# Designing a nanobody against an arabinose operon regulatory protein

The target is an arabinose operon regulatory protein from Mycoplasmatota, possibly just one domain of it.

Target sequence: MNIKSHTNKTEQIIQNAVKYINSNYSDLNVSLESVSDYLNISVSYLSMLFSKNQKISFNKYLVKVRMEKAKELLKFTKDKVINISRLVGYNEVYYFSHSFKKYTGVSPKEFRANV

Starting nanobody: QVQLQESGGGLVAAGGSLRLSCAASGNTSSIVAMGWYRQAPGKERELVASIFTDGSTDYADSVKGRFTISRDNAKNTVYLAMASLKPEDTAVYYCAAQVPKSDDPDDFDGGSYNYWGQGTQVTVSS

Predicted complex (target, then binder):
């Protein structure tokens, strides 16, 4: 296997991981473990490849996908925050609201009021 | 209606370990999150770690991998296990609890801790 062939394979692994996350973020069970099982690779290998390739950790990427979708739902729907939290893969609305404020700087209610 | 009592602070050499405890009393069923803040002299109070009712946790980047927050629901007690302590960890550590001001979860302003302990000093010597 030459350098280009190996690089293409690792790029494909990460693109498949990203595709899986973007399609399944609403499942609260999405994790390094579940994605590594789906891709048939080790957790440590996925973690290392993901950070190297995407420049952010797997967990930060998952949070980003979920929070950007939450922003869309807050902006374009009238759904309650508890429902939005579940739609984007959080089991508990208070942890979701904490994570949303950490990500955006404002609460979900404040975000909706200003859009 | 919630009272918090910290314990476990003290003097420890760099590289050492401590475990802080925070016992909650009063209307503890209303608590949705508990956490640890710290304040070094002349600095702003900062969040160190938090734990939510579903067991989800969050950590400041400066303590990830070294500190672990946990809860004993039977004792209404939250712990902060601190390992690989550095002089930069020297601070007064405060236990805090978050009780929602409204019954409507949509009103929740995540990050607004409204009950605080008295604080416990942690000093890490070089």
């Amino acid at each position: 296997m030459n350098i280009k062939s190996h690089t293409n394979k690792t790029e494909q692994i990460i693109q498949n991981a990203v595709k899986y996350i973007n399609s399944n973020y609403s499942d609260l069970n999405v994790s390094l473990e579940s994605v590594s099982d789906y891709l048939n690779i080790s957790v440590s290998y996925l973690s290392m490849l993901f950070s190297k390739n995407q420049k952010i950790s797997f967990n930060k990427y998952l949070v980003k996908v979920r929070m950007e979708k939450a922003k869309e739902l807050l902006k374009f729907t009238k759904d309650k925050v508890i429902n939005i939290s579940r739609l984007v893969g959080y089991n508990e609305v208070y942890y979701f609201s904490h994570s949303f404020k950490k990500y955006t700087g404002v609460s979900p209610k404040e975000f909706r009021a200003n859009v | 209606q919630v009272q918090l009592q910290e314990s476990g602070g003290g003097l420890v050499a760099a590289g050492g370990s401590l475990r802080l405890s925070c016992a909650a009393s009063g209307n503890t069923s209303s608590i949705v999150a508990m956490g640890w803040y710290r304040q070094a002299p002349g600095k702003e109070r900062e969040l160190v770690a938090s734990i939510f009712t579903d067991g989800s946790t969050d950590y400041a980047d400066s303590v990830k991998g070294r500190f672990t927050i946990s809860r004993d629901n039977a004792k209404n007690t939250v712990y902060l296990a601190m390992a690989s302590l550095k002089p930069e960890d020297t601070a007064v550590y405060y236990c805090a609890a978050q009780v929602p001001k409204s019954d409507d979860p949509d009103d929740f302003d995540g990050g607004s801790y409204n009950y605080w302990g008295q604080g416990t000093q942690v000093t890490v010597s070089s």

The target's site is mostly helical. It includes V81, V93, Y94, Y95, S97, H98, K101, K102 and K109, with K80, N91, E92 and S107 in loops. Numbering runs sequentially along each chain and follows no antibody scheme.

Every structure and outcome here is a computed prediction, untested by experiment. Each design changes the nanobody and is compared with the parent sequence, the best one so far.

## T53->K + G110->Y

Q: What do T53->K in CDR2 and G110->Y in CDR3 do?

A: The calculation strongly disfavors them. Position 53 loses its faint contact with the target's E92. G110 makes a backbone hydrogen bond to the target's K101, whereas tyrosine lies against the target's V93, Y94 and S97. The ring may displace the loop, but either change could be responsible.

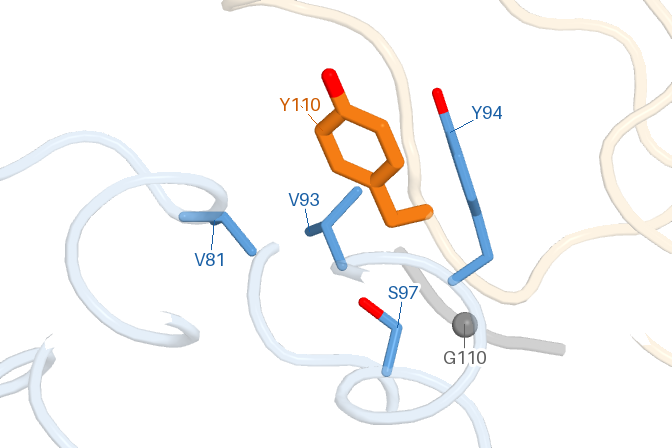
G110->Y near target V81, V93, Y94 and S97, with the old binder laid onto the new pose, the old residue gray, the new orange and target residues blue. In every panel, a dashed line is a polar contact in that particular model; the text goes by what most predictions agree on, which may be fewer bonds.

## V32->A + S56->T

Q: How does V32->A in CDR1 fare with S56->T in CDR2?

A: The predicted effect is strongly negative. Position 32 still touches the target's Y94, and position 56 its Y95, though the binder's D58 stops resting against target K102. Alanine may cover the Y94 ring less well than valine.

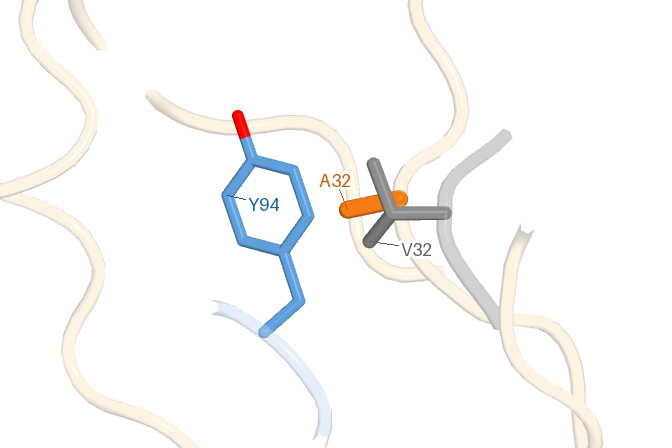
V32->A beside target Y94.

## S56->T

Q: What about S56->T alone?

A: It gives a poorer predicted binder. Threonine keeps the contact with target Y95, but the binder's D58 again loses its packing against target K102. The added methyl group may nudge CDR2. The loss is smaller than with V32->A included, suggesting that alanine has its own cost.

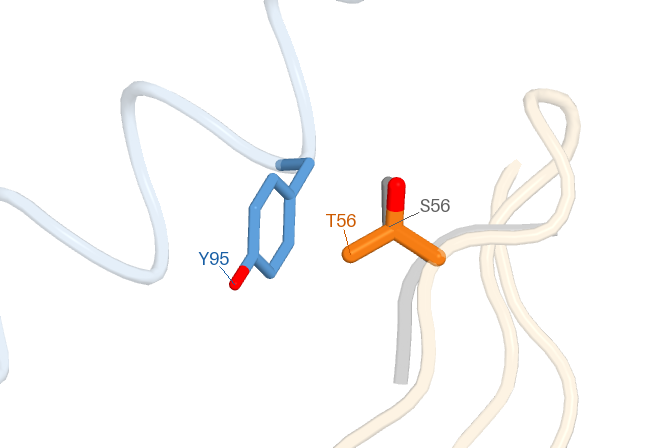
S56->T beside target Y95.

## P100->V

Q: What follows from P100->V in CDR3?

A: The modelled interface deteriorates. Both residues lie against target Y94, and the binder even gains a hydrogen bond from T53 to target E92. The contacts do not explain the loss, though proline's rigidity may help shape the loop.

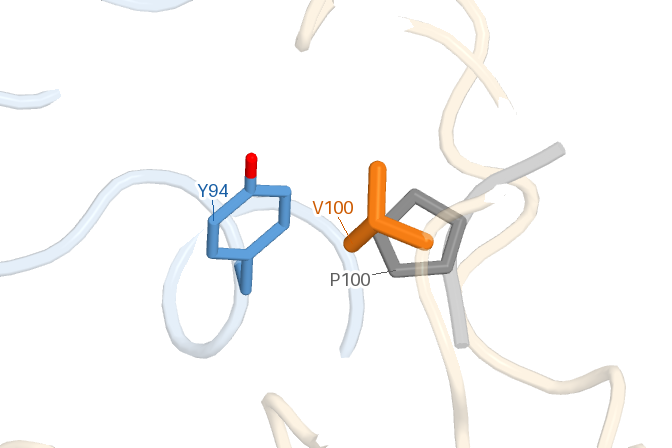
P100->V beside target Y94.

## F52->V + D58->E

Q: How does CDR2 respond to F52->V + D58->E?

A: The pair is predicted to be highly deleterious, leaving no reliable placement for the nanobody. In the parent sequence, F52 nestles against the target's Y94, Y95 and H98, while D58 hydrogen-bonds to its H98 and forms a salt bridge with its K102. Shrinking the former or lengthening the latter could spoil this fit.

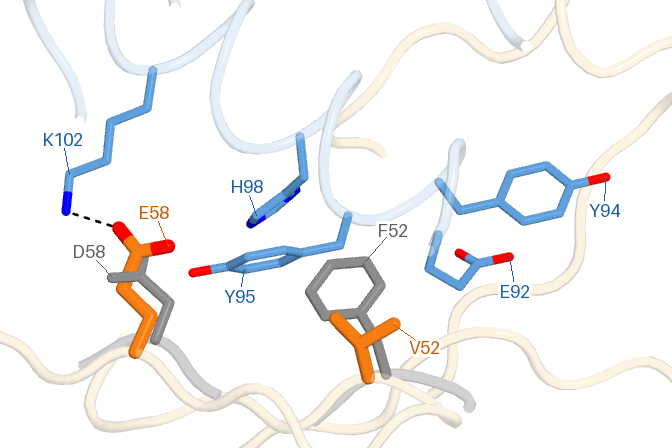
F52->V + D58->E with target E92, Y94, Y95, H98 and K102.

## D106->Y + D107->E

Q: What is the effect of D106->Y + D107->E in CDR3?

A: The design is a much poorer predicted binder. D106 touches the target's K80 and V81 and hydrogen-bonds to the V81 backbone, while tyrosine keeps only the K80 contact. The salt bridge from D107 to target K109 dwindles to a graze with glutamate. Short acidic side chains seem to suit this patch, though the changes are not tested separately.

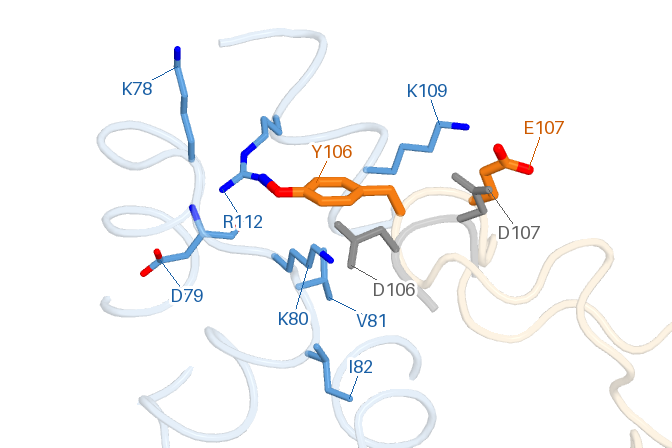
D106->Y + D107->E near target K80, V81, K109 and R112.

## D58->R

Q: What does D58->R do in CDR2?

A: It is heavily disfavored by the calculation, and the binding pose becomes uncertain. Aspartate pairs with the target's H98 and K102. Arginine is longer and positively charged, so it probably crowds the spot and repels the lysine.

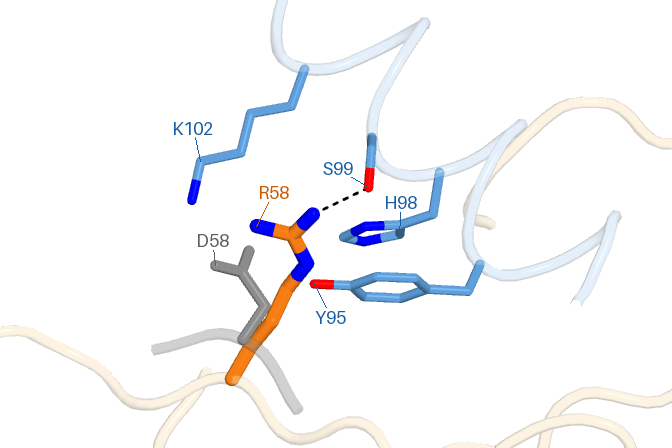
D58->R with target Y95, H98, S99 and K102.

## D54->Y

Q: How does D54->Y in CDR2 turn out?

A: The modelled interface improves. Aspartate sits close to the target's E92, putting like charges together. Tyrosine lies against the target's N91 and E92, and its backbone hydrogen-bonds to E92. The binder's D106 also gains a salt bridge with target K80. Relieved repulsion and added packing plausibly explain the gain. This design becomes the parent sequence.

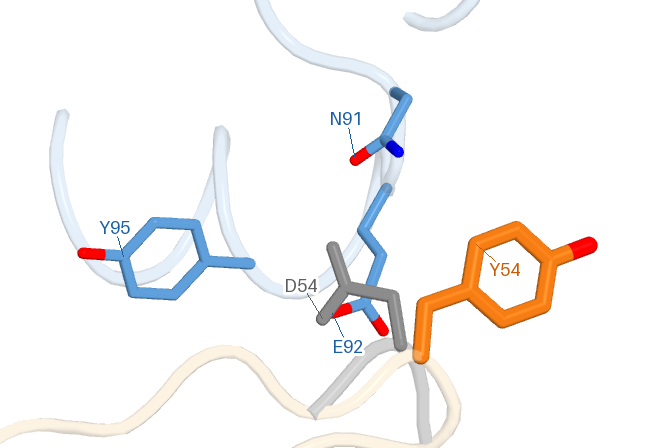
D54->Y beside target N91, E92 and Y95.

## F52->Y + D106->R

Q: What happens with F52->Y in CDR2 and D106->R in CDR3?

A: The predicted effect is severely negative, and no dependable pose emerges. Tyrosine adds a hydroxyl where F52 meets the target's Y94, Y95 and H98. Arginine reverses the charge that pairs with target K80 and replaces the group bonded to the target's V81 backbone. Either could be disruptive.

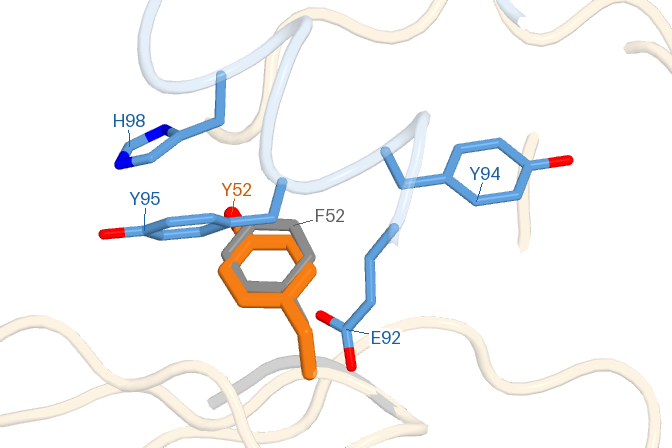
F52->Y with target E92, Y94, Y95 and H98.

## Y59->D

Q: What comes of Y59->D in CDR2?

A: It is predicted to be neutral. Tyrosine has no lasting contact with the target, and aspartate only brushes its K102, probably too lightly to matter. The parent sequence stays as it is.

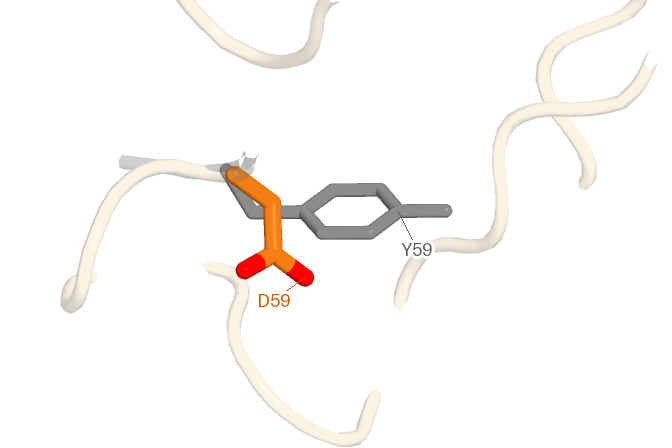
Y59->D, with no target residue close enough to draw.

## D103->P + G110->K

Q: How does CDR3 take D103->P + G110->K?

A: The modelled interface deteriorates sharply. D103 grazes target Y94, and G110 skims the target's S97, H98, K101 and S107. Neither replacement keeps a steady contact. The binder also loses the salt bridge from D106 to target K80 and the backbone hydrogen bond from D109 to target K101, suggesting a distorted loop.

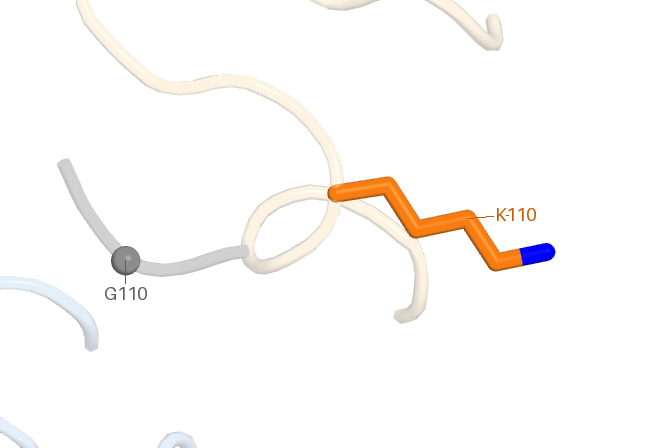
G110->K, with the old binder laid onto the new pose and no target residue near enough to draw.

## D58->L

Q: What does the calculation make of D58->L?

A: The change is disfavored. Leucine rests against the target's Y95 and H98 but gives up aspartate's hydrogen bond to H98 and salt bridge with K102. Hydrophobic contact apparently cannot replace those polar links.

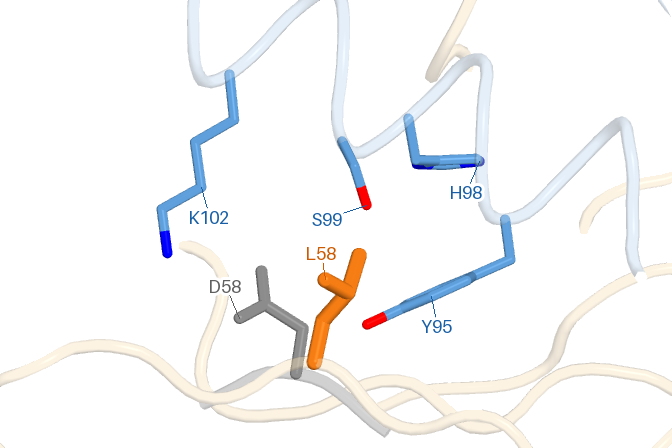
D58->L with target Y95, H98, S99 and K102.

## S56->T + D109->E

Q: Where does S56->T in CDR2 lead with D109->E in CDR3?

A: The result is a poorer predicted binder. In this parent sequence, S56 hydrogen-bonds to target E92, and threonine loses that bond. Glutamate keeps the backbone hydrogen bond to target K101 but comes near the target's negatively charged E110. Since S56->T is disfavored alone in the starting sequence, glutamate's share is unclear.

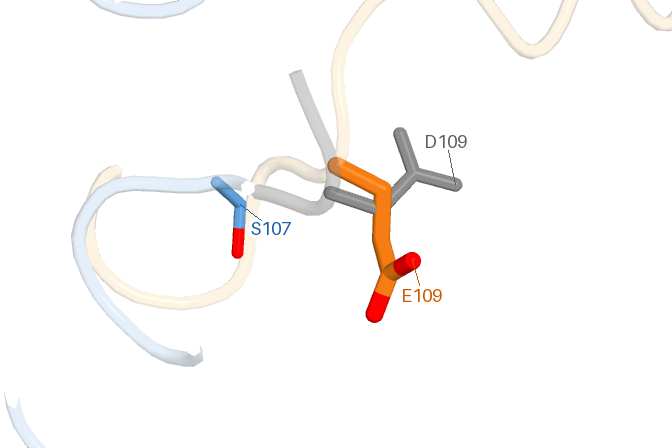
D109->E beside target S107.

## T57->L + D109->L

Q: What results from T57->L in CDR2 and D109->L in CDR3?

A: Together they are predicted to be strongly deleterious. Position 57 only grazes target Y95 either way. Position 109 trades its backbone hydrogen bond to target K101 for contact with the target's V81, S97 and P108, and the binder's D106 loses hold of target K80. Leucine may pull CDR3 out of place, although its effect is not isolated.

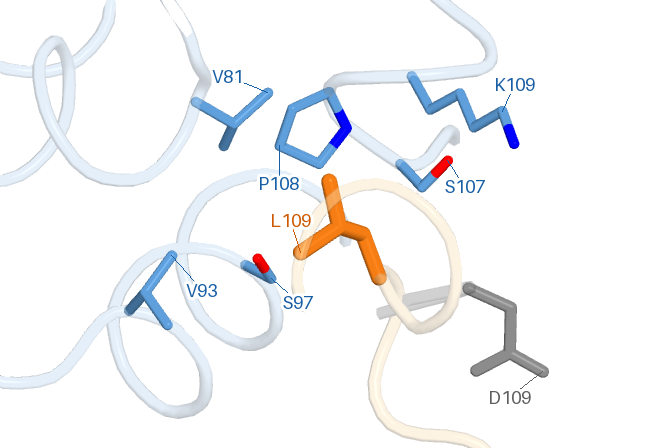
D109->L among target V81, V93, S97, S107, P108 and K109.

## S56->N + F108->V

Q: How do S56->N in CDR2 and F108->V in CDR3 perform?

A: The calculation favors the pair. Asparagine keeps serine's contacts with the target's E92 and Y95 and adds a hydrogen bond to its N91. Phenylalanine touches the target's Y94 and S97, while valine also reaches its V81 and V93. The binder's D109 gains a salt bridge with target K101, though its P105 loses contact with target V93 and Y94. The smaller valine may let CDR3 settle closer, but the credit cannot be divided. Both changes enter the parent sequence.

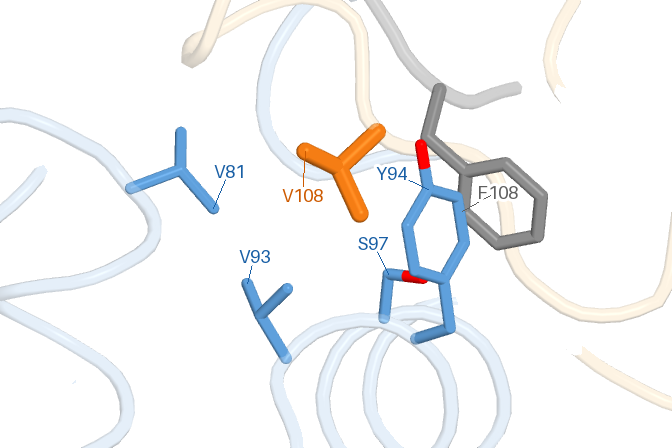
F108->V among target V81, V93, Y94 and S97.

## T53->F + D109->S

Q: What is the outcome of T53->F in CDR2 with D109->S in CDR3?

A: The predicted effect is large and negative. Neither new residue stays in contact with the target. The backbone hydrogen bond from T53 to target E92 disappears, as does the salt bridge from D109 to target K101. The binder's N56 and G110 also lose hydrogen bonds, so both loops appear to loosen.

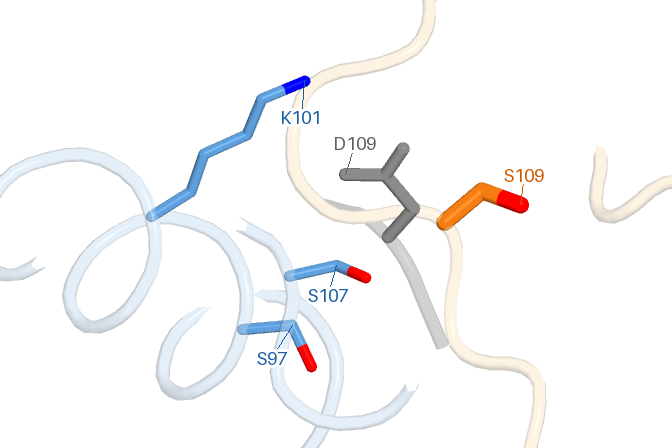
D109->S with target S97, K101 and S107.

## S50->P + Q98->M

Q: What do S50->P in CDR2 and Q98->M in CDR3 bring?

A: They give a better predicted binder. Position 50 only brushes the target's H98, before and after. The binder's Q98 hardly reaches target Y94, whereas methionine settles against it. A flexible, nonpolar side chain plausibly suits that ring, though proline may also contribute. Both changes are kept.

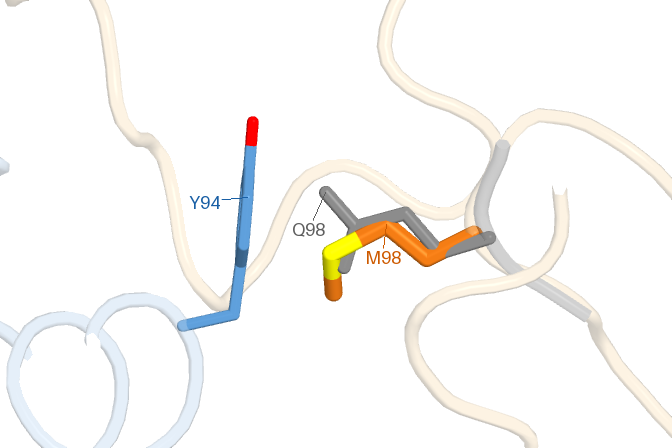
Q98->M beside target Y94.

## The best design

The best design carries S50->P + D54->Y + S56->N + Q98->M + F108->V. It is a far better predicted binder than the starting nanobody, and its interface is modelled with confidence.

Final sequence: QVQLQESGGGLVAAGGSLRLSCAASGNTSSIVAMGWYRQAPGKERELVAPIFTYGNTDYADSVKGRFTISRDNAKNTVYLAMASLKPEDTAVYYCAAMVPKSDDPDDVDGGSYNYWGQGTQVTVSS

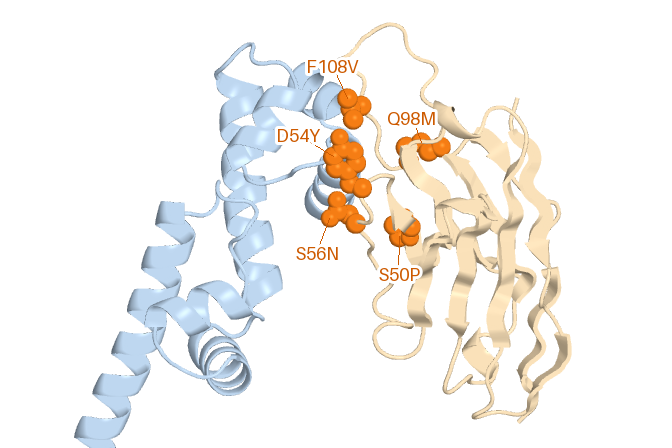
The whole final complex, with the target pale blue, the binder pale orange and the side chains that differ from the start as orange spheres.

## What this target wants from a binder

The predictions favor nonpolar side chains around the target's Y94, supplied by the binder's V32, F52, M98, P100 and V108. F52 also covers target Y95 and H98, and the compact V108 reaches target V81 and V93.

Beside the target's N91 and E92, they favor tyrosine over aspartate at binder position 54, with hydrogen bonds from N56 and the T53 backbone.

Elsewhere they favor short acidic side chains. The binder's D58 pairs with target H98 and K102, its D104 and D107 with target K109, and its D109 with target K101. The binder's D106 bonds to the target's V81 backbone.

On the binder, the predictions argue against threonine at 56, valine at 100, and arginine or leucine at 58. Designs that enlarge T53 or G110, or replace F52, D106, D107 or D109, also fare poorly in the calculation, though that evidence comes only from paired changes.